# Side-chain recognition between a nanobody and an ABM domain-containing protein

The target was an ABM domain-containing protein: MTVPVVAIFVSKPGKEETLEQLFRGVIEKTHAEEGCIIYQLNRDSENPRRFVWTEEWESRDLLQKHLQSAHIIHLFSELPKYIETSDVMVLDKLAGGQAK

The starting nanobody, numbered sequentially along its chain, was: EVQLLESGGGEVQPGGSLRLSCAASGFTFSKHLMSWYRQAPGKQREWVSTITSGGRTLYAESVKGRFTISRDNAKNTLYLQMSSLRAEDTAVYYCATRPSVNELVTSAPFFYWGQGTLVTVKP

Backbone model:
């Protein structure tokens, strides 16, 4: 069964644009990884500092490989400069999915 | 609870060497990547080095060739061997880790930090 992930990052005030560009910088490489099904960067429409990743991976092992990839390690080496808070949820599917 | 305790800091002359240690507890050490960060007075905390759970190492350009990260999974201990130290390496050094996917349940803090150990390289 595939693995959904939600990752929430709130930028420090004034760091929103820089954080977005840093996040954008990992999308293409992540889409090329084995097991990446969905990797979507979103922003809270009511809070421009709150970024939300919505992700889906083929397995927990492939998600773990992603989290230890060079581009993600580099991203995380920079994050403390730009984020105020973070929260990552690795989820179990219960119900729903694609419409139609 | 996750605990990270750094040690081995001190005062050294330029060109000298130190070895930092980080004793880890409260998680399955062998499944986590481990990192060193440092913070100099008046500056933001910066990444120094990472070692993955599988032993792959990565370094910031400013320390490559001078610092060596290693881990001893039997002792739950992370190391940073520092050589050819320079005045600009003066900082508080922090051990850090992130949750492993295999240990996540729902929501978890994204970074765990130690208390830090001070390294001073005399001018």
């Amino acid at each position: 069964m595939t693995v959904p992930v939600v990752a929430i990052f709130v930028s420090k005030p004034g760091k929103e644009e820089t954080l977005e560009q840093l996040f954008r910088g990992v999308i293409e490489k992540t889409h090329a990884e084995e097991g990446c099904i969905i990797y979507q960067l979103n922003r809270d429409s009511e809070n421009p500092r709150r970024f939300v990743w919505t992700e889906e991976w083929e397995s927990r092992d492939l998600l773990q490989k992603h989290l230890q990839s060079a581009h993600i390690i580099h991203l995380f080496s920079e994050l403390p400069k730009y984020i105020e808070t973070s929260d990552v949820m690795v989820l179990d599917k219960l119900a729903g999915g694609q419409a139609k | 609870e996750v605990q990270l305790l750094e040690s081995g800091g001190g005062e050294v002359q330029p060109g000298g060497s130190l070895r930092l240690s980080c004793a880890a507890s409260g998680f399955t050490f062998s499944k986590h990547l481990m990192s060193w960060y440092r913070q100099a007075p008046g500056k933001q905390r910066e990444w120094v080095s990472t070692i993955t759970s599988g032993g792959r190492t990565l370094y910031a350009e400013s320390v490559k060739g001078r610092f060596t990260i290693s881990r001893d999974n039997a002792k739950n201990t992370l190391y940073l061997q520092m050589s050819s130290l320079r005045a600009e390496d003066t900082a508080v050094y922090y051990c850090a880790t992130r949750p492993s996917v295999n240990e996540l349940v729902t929501s978890a803090p994204f970074f765990y930090w130690g208390q830090g150990t001070l390294v001073t390289v005399k001018p």

All structures and binding effects described here are computed estimates, which only experiment could confirm.

## 1. V105M/F110V/F111T

The V105M/F110V/F111T candidate was set against the starting sequence, and its predicted binding was far inferior. In the parent's CDR3 loop, F110 lay against target F9, F76, S86 and V88, and F111 against target F76 and P80, while V105 only grazed target V90. The candidate could not be placed reliably. Removing two aromatic rings from a largely nonpolar surface was the likeliest cause, although no replacement was tested alone.

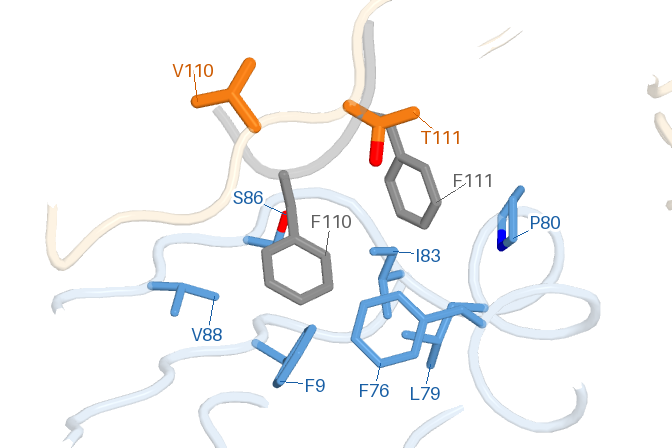
F110V/F111T is laid onto the parent's pose near target F9, F76, P80 and V88, with old side chains gray, new ones orange and target residues blue. Only one of the repeated predictions is pictured each time, with dashes for its possible hydrogen bonds; the text counts only contacts that most of the models share.

## 2. R56E/V101L

The binder was changed by R56E/V101L, with no net effect on predicted binding. L101 kept the valine's contacts with target R60, L63 and Q64 and reached L67, but lost the backbone hydrogen bonds to R60 and Q64. In CDR2, E56 gave up a marginal contact with target Q68 through A70. Gains and losses may have cancelled, and the parent sequence was kept.

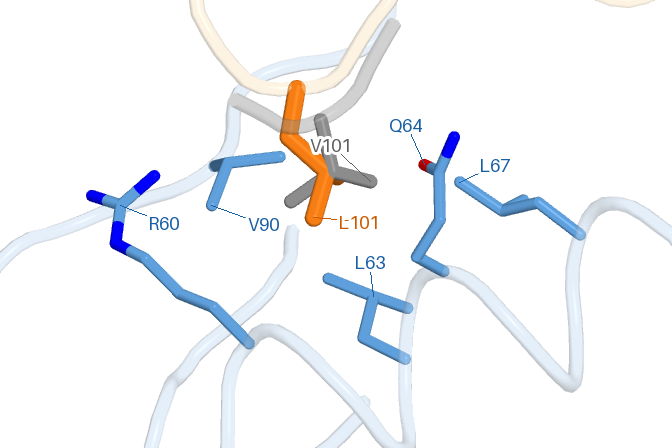
V101L is shown with target R60, L63, Q64, L67 and V90.

## 3. V101A/F111W

For V101A/F111W, predicted binding deteriorated sharply, and no dependable model of the complex emerged. Alanine would cover less of the target helix at R60, L63 and Q64, while tryptophan would need more room beside target F76 and P80. Either could have been responsible.

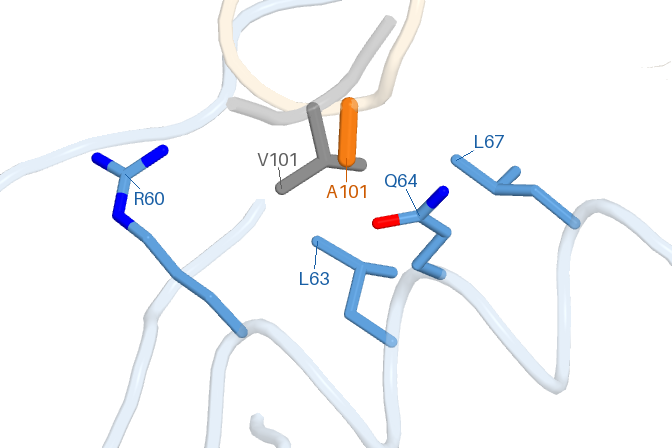
V101A is shown with target R60, L63, Q64 and L67.

## 4. S53Y/S107V

With S53Y/S107V, the direction of computed binding was steeply downward. Both parent serines made hydrogen bonds, S53 in CDR2 to target Q68 and S107 in CDR3 to target D87. Valine has no hydroxyl, and tyrosine holds its hydroxyl much farther out, but the candidate's position was too uncertain to show which change mattered.

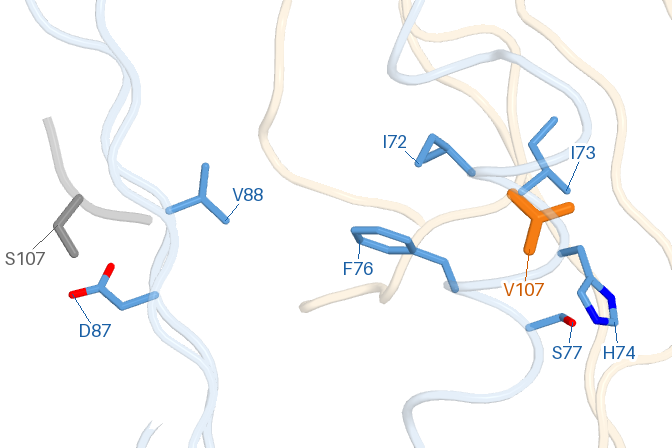
S107V is laid onto the parent's pose, with target I73, F76, D87 and V88 among the residues drawn.

## 5. L33P/R98Y/P109F

Following L33P/R98Y/P109F, the complex was predicted to be about equally stable. In CDR3, Y98 reproduced both of the arginine's interactions, a hydrogen bond to the backbone of target L67 and contact with target F76, suggesting that a positive charge was dispensable here. P33 in CDR1 kept target Q68 but lost I73. F109 merely brushed target S86, and its neighbor F110 lost target F9. The parent sequence was retained.

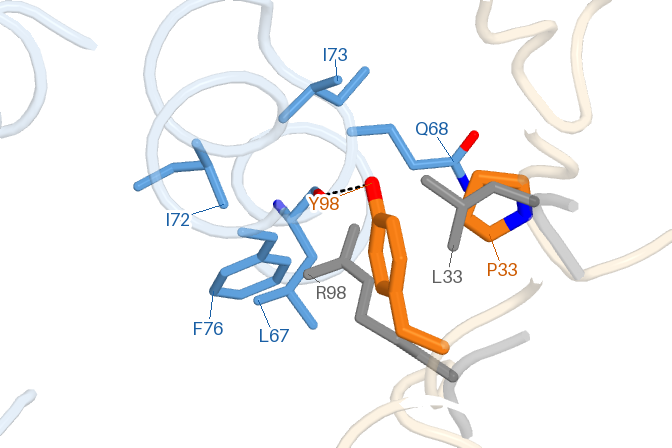
R98Y and L33P are shown with target L67, Q68, I73 and F76.

## 6. L33N/R98F

The L33N/R98F candidate was expected to bind far less avidly than the parent sequence, and it had no trustworthy placement. Asparagine put a polar amide where leucine had met target Q68 and I73. Phenylalanine, unlike arginine or tyrosine, could offer no side-chain hydrogen bond to target L67. The two effects could not be separated.

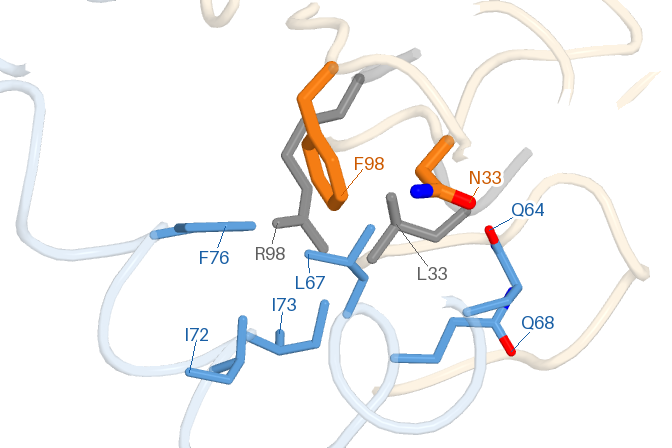
R98F and L33N are shown with target L67, Q68, I73 and F76.

## 7. L104I/T106S

When L104I/T106S was compared with the parent sequence, its predicted binding was far superior. L104 had contacted only target V90, whereas I104 also reached V88. S106, like the threonine before it, touched this target strand only lightly, and binder A108 gained a backbone hydrogen bond to target D87. Together, these conservative replacements apparently seated CDR3 better along the strand. The candidate became the parent sequence.

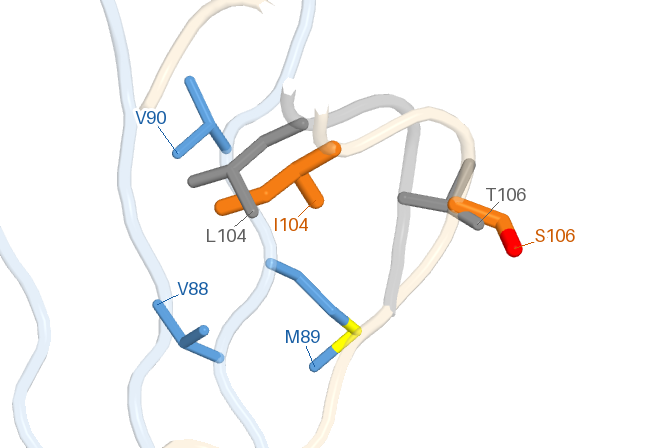
L104I/T106S is shown with target V88, M89 and V90.

## 8. S53G/F111L

Changing the new parent by S53G/F111L brought a large impairment in modelled binding. F111 had rested against target L79, P80 and I83, but L111 scarcely reached P80. G53 kept the backbone hydrogen bond to target Q68 and lost the side-chain one. Binder I104 and F110 also lost target V88. Despite some new contacts elsewhere, the smaller side chains seemed to loosen the interface.

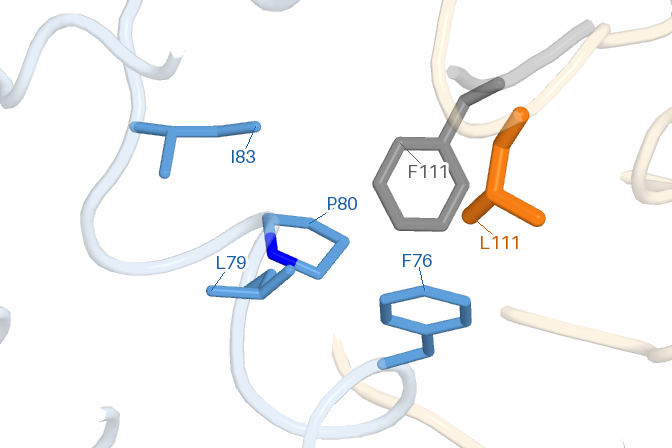
F111L is shown with target F76, L79, P80 and I83.

## 9. T52Y/F110W/F111V

For T52Y/F110W/F111V, binding was predicted to worsen greatly, and the bound arrangement was unresolved. The replacements added bulk at position 52, beside target Q68, and at 110, beside target F9, F76, S86 and V88. They also removed the ring that covered target L79, P80 and I83. Crowding, lost nonpolar contact or both may have contributed.

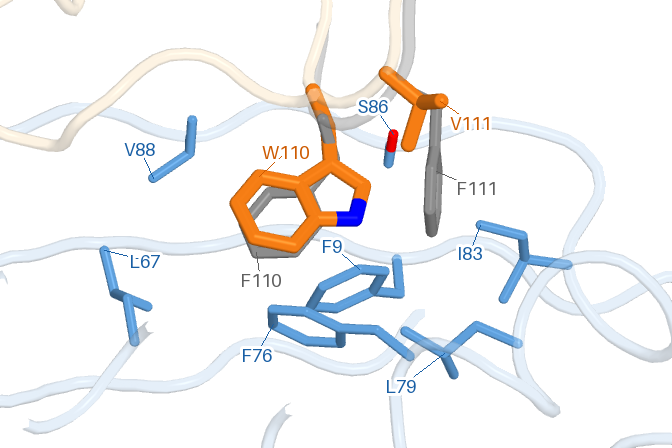
F110W/F111V is laid onto the parent's pose near target F9, F76, L79, I83 and V88.

## 10. L33E/V101A/F110H

L33E/V101A/F110H sent predicted binding far downward, leaving no credible model of the complex. Glutamate brought a charge toward target I73, alanine shortened the side chain facing target L63 and V90, and histidine offered a smaller, more polar ring to target F9, F76 and V88. Each plausibly weakened a hydrophobic contact.

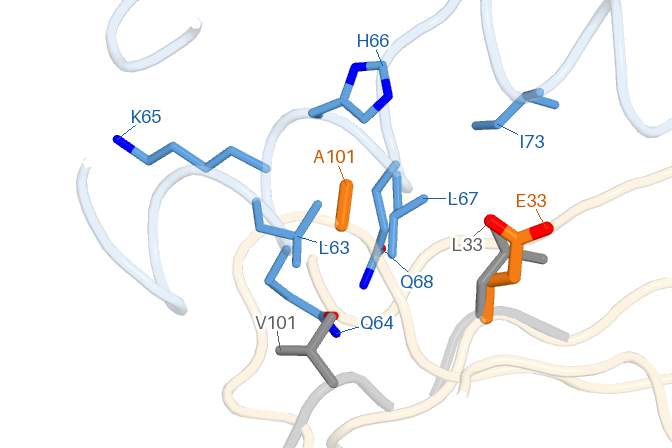
V101A and L33E are laid onto the parent's pose near target L63, Q64, Q68 and I73.

## 11. S53Y/R98I/S107G

Following S53Y/R98I/S107G, the modelled complex was more stable. Y53 exchanged a side-chain hydrogen bond for packing against target Q64 and Q68. I98 kept contact with target F76 without bonding to L67, so that bond was evidently not essential. G107 made a backbone hydrogen bond to target D87, while binder S106 gained a hydrogen bond to the same aspartate and binder N102 one to target R60.

Glycine's flexibility may have helped the loop settle, although its share was not isolated. The presence of Y53 here also suggested that tyrosine alone did not explain candidate 4. All three replacements were carried forward.

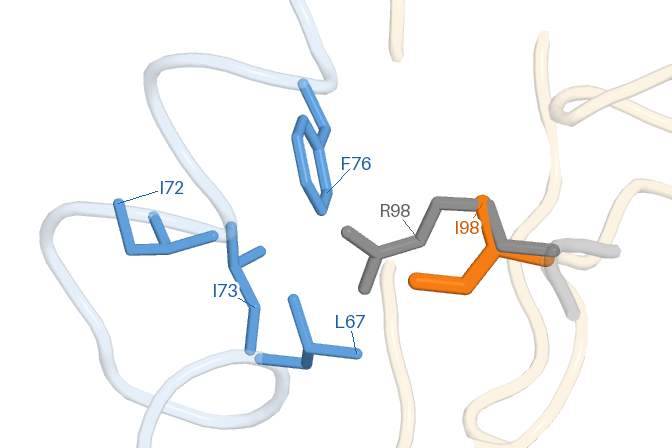
R98I is shown with target L67, I72, I73 and F76.

## 12. T50Y/I98M

The T50Y/I98M candidate was predicted to bind much less avidly than its parent. M98 retained target F76 and added L67, but Y50 in CDR2 met target Q68 instead of I73. Binder T52 lost target Q68, framework W47 moved from target S77 to I73, and binder K31 lost its backbone hydrogen bond to target Q64. The bulky tyrosine may have displaced its neighbors, though methionine could not be cleared.

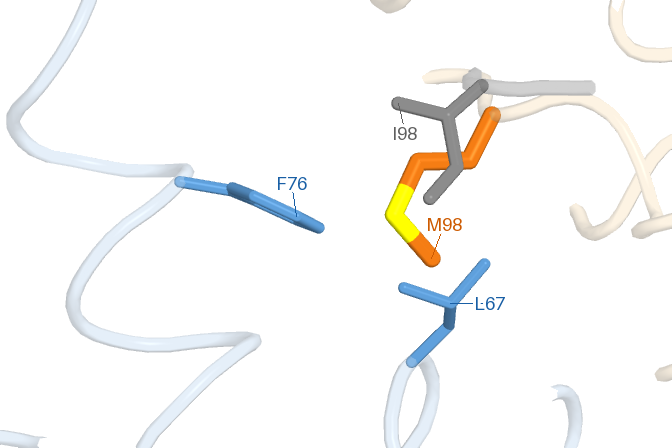
I98M is shown with target L67 and F76.

## 13. L33S/Y53N

Set against the parent sequence, L33S/Y53N was inferior in computed binding. L33 and Y53 had both lain against target Q68, and neither smaller, polar successor held a lasting contact. The binder shifted, bringing framework Y37 and R45 onto target I73, while Y37 and W47 left target S77. The contacts around Q68 thus appeared to help orient the nanobody.

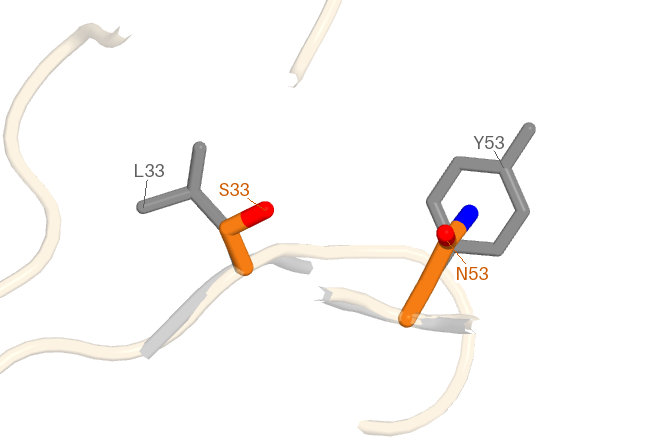
Y53N and L33S are shown with the parent binder laid onto the new pose.

## 14. L33P/N102D

The binder was altered by L33P/N102D, and a severe predicted impairment followed, with no well-defined complex. L33 had contacted target Q68, and N102 had hydrogen-bonded to target R60. These contacts did not readily explain the result, since proline had been tolerated in candidate 5, in a different background, and aspartate could in principle pair with arginine.

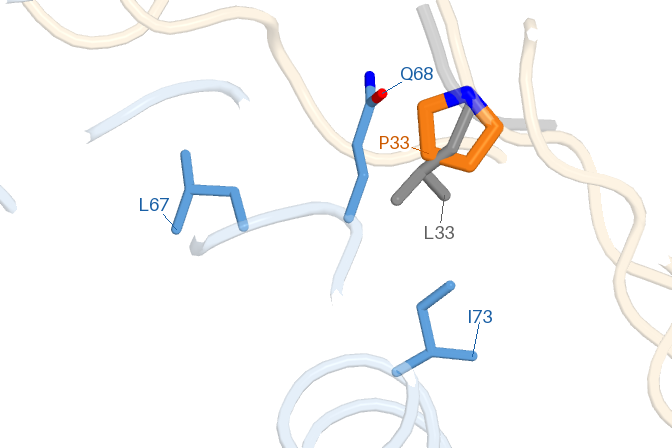
L33P is shown with target L67, Q68 and I73.

## 15. Y53S/R56H

For Y53S/R56H, predicted binding improved. Returning to serine restored the side-chain hydrogen bond to target Q68. H56 lost the arginine's bond to the backbone of that glutamine and found no steady partner. However, binder K31 gained a backbone hydrogen bond to target Q68, and L33 regained target I73. The smaller pair may have let CDR1 and CDR2 fit the helix more closely. This candidate became the parent sequence.

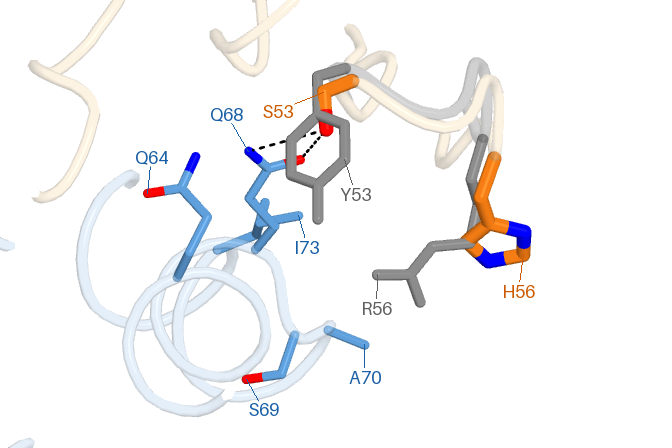
Y53S/R56H is shown with target Q64, Q68, S69, A70 and I73.

## 16. N102D/F111D

With N102D/F111D, expected binding moved sharply downward. D102 formed a salt bridge with target R60 in place of a hydrogen bond, but D111 lost the phenylalanine's contacts with target F76, L79, P80 and I83. Binder S106 and G107 also lost their bonds to target D87. A carboxylate is costly to bury against a nonpolar patch, and losing that patch probably outweighed any benefit from the salt bridge.

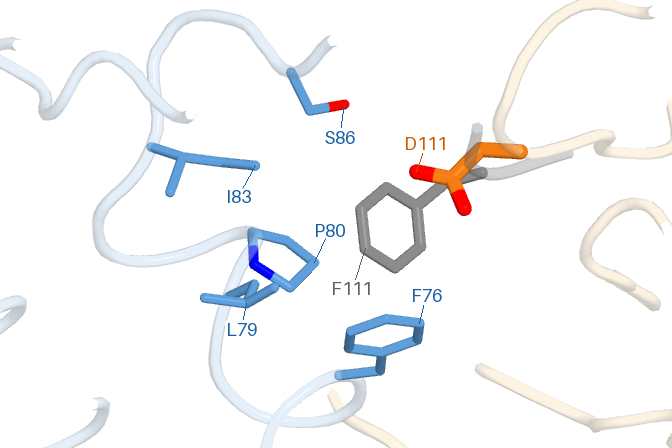
F111D is shown with target F76, L79, P80, I83 and S86.

## 17. V101I/I104G/F111W

Following V101I/I104G/F111W, the complex was computed to be far less stable. I101 remained against the target helix at R60 and L63, and W111 kept the phenylalanine's partners while adding target F9 and S86. G104, however, left target V88 and V90 uncovered, and the hydrogen bonds from binder N102 to target R60 and from binder S106 to target D87 disappeared. Loss of the isoleucine was a plausible cause, although tryptophan had also accompanied the decline in candidate 3.

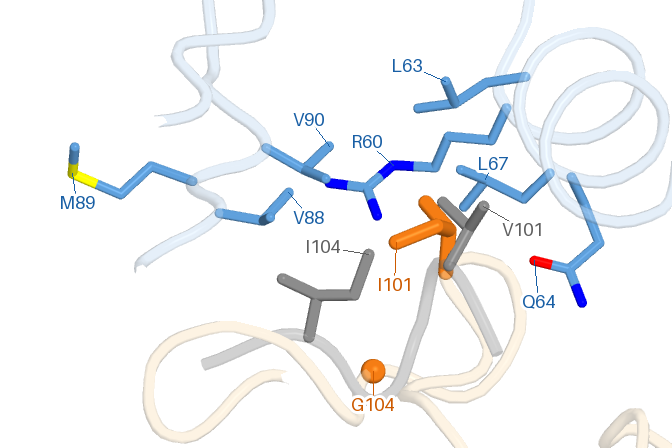
V101I/I104G is shown with target R60, L63, L67, V88 and V90.

## What the predictions favor

The best design overall was candidate 15, which carried R56H/R98I/L104I/T106S/S107G and was predicted to bind far better than the start, with a confidently modelled interface.

Its sequence was: EVQLLESGGGEVQPGGSLRLSCAASGFTFSKHLMSWYRQAPGKQREWVSTITSGGHTLYAESVKGRFTISRDNAKNTLYLQMSSLRAEDTAVYYCATIPSVNEIVSGAPFFYWGQGTLVTVKP

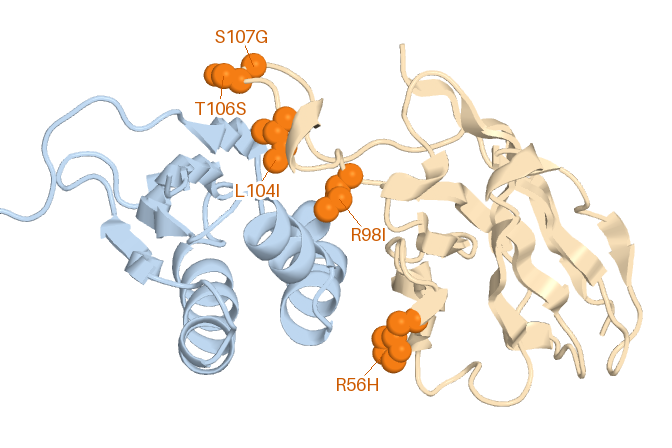
The final complex is shown with the target pale blue, the binder pale orange and the side chains that differ from the start as orange spheres.

The predictions favor a hydrophobic CDR3 spanning the target's helices and strand. Binder F110 covers target F76 and V88, and F111 covers target F76, L79, P80 and I83. A branched aliphatic residue suits binder position 101, against target R60, L63 and Q64, and isoleucine suits 104, against target V88 and V90. Position 98 accepts varied side chains that reach target F76.

Around these nonpolar contacts, the models prefer compact hydrogen-bonding residues: S53 for target Q68, N102 for target R60, and S106 and the G107 backbone for target D87. Binder L33 and T50 meet target I73, and the framework adds contacts at target S77, P80 and K81.

The predictions argue against replacing either CDR3 phenylalanine, shrinking 101 or 104, making 33 polar or making 50 bulky. An added salt bridge or a larger ring did not rescue candidates that lost a hydrophobic anchor. Because every candidate combined replacements, these preferences for individual positions remain inferences.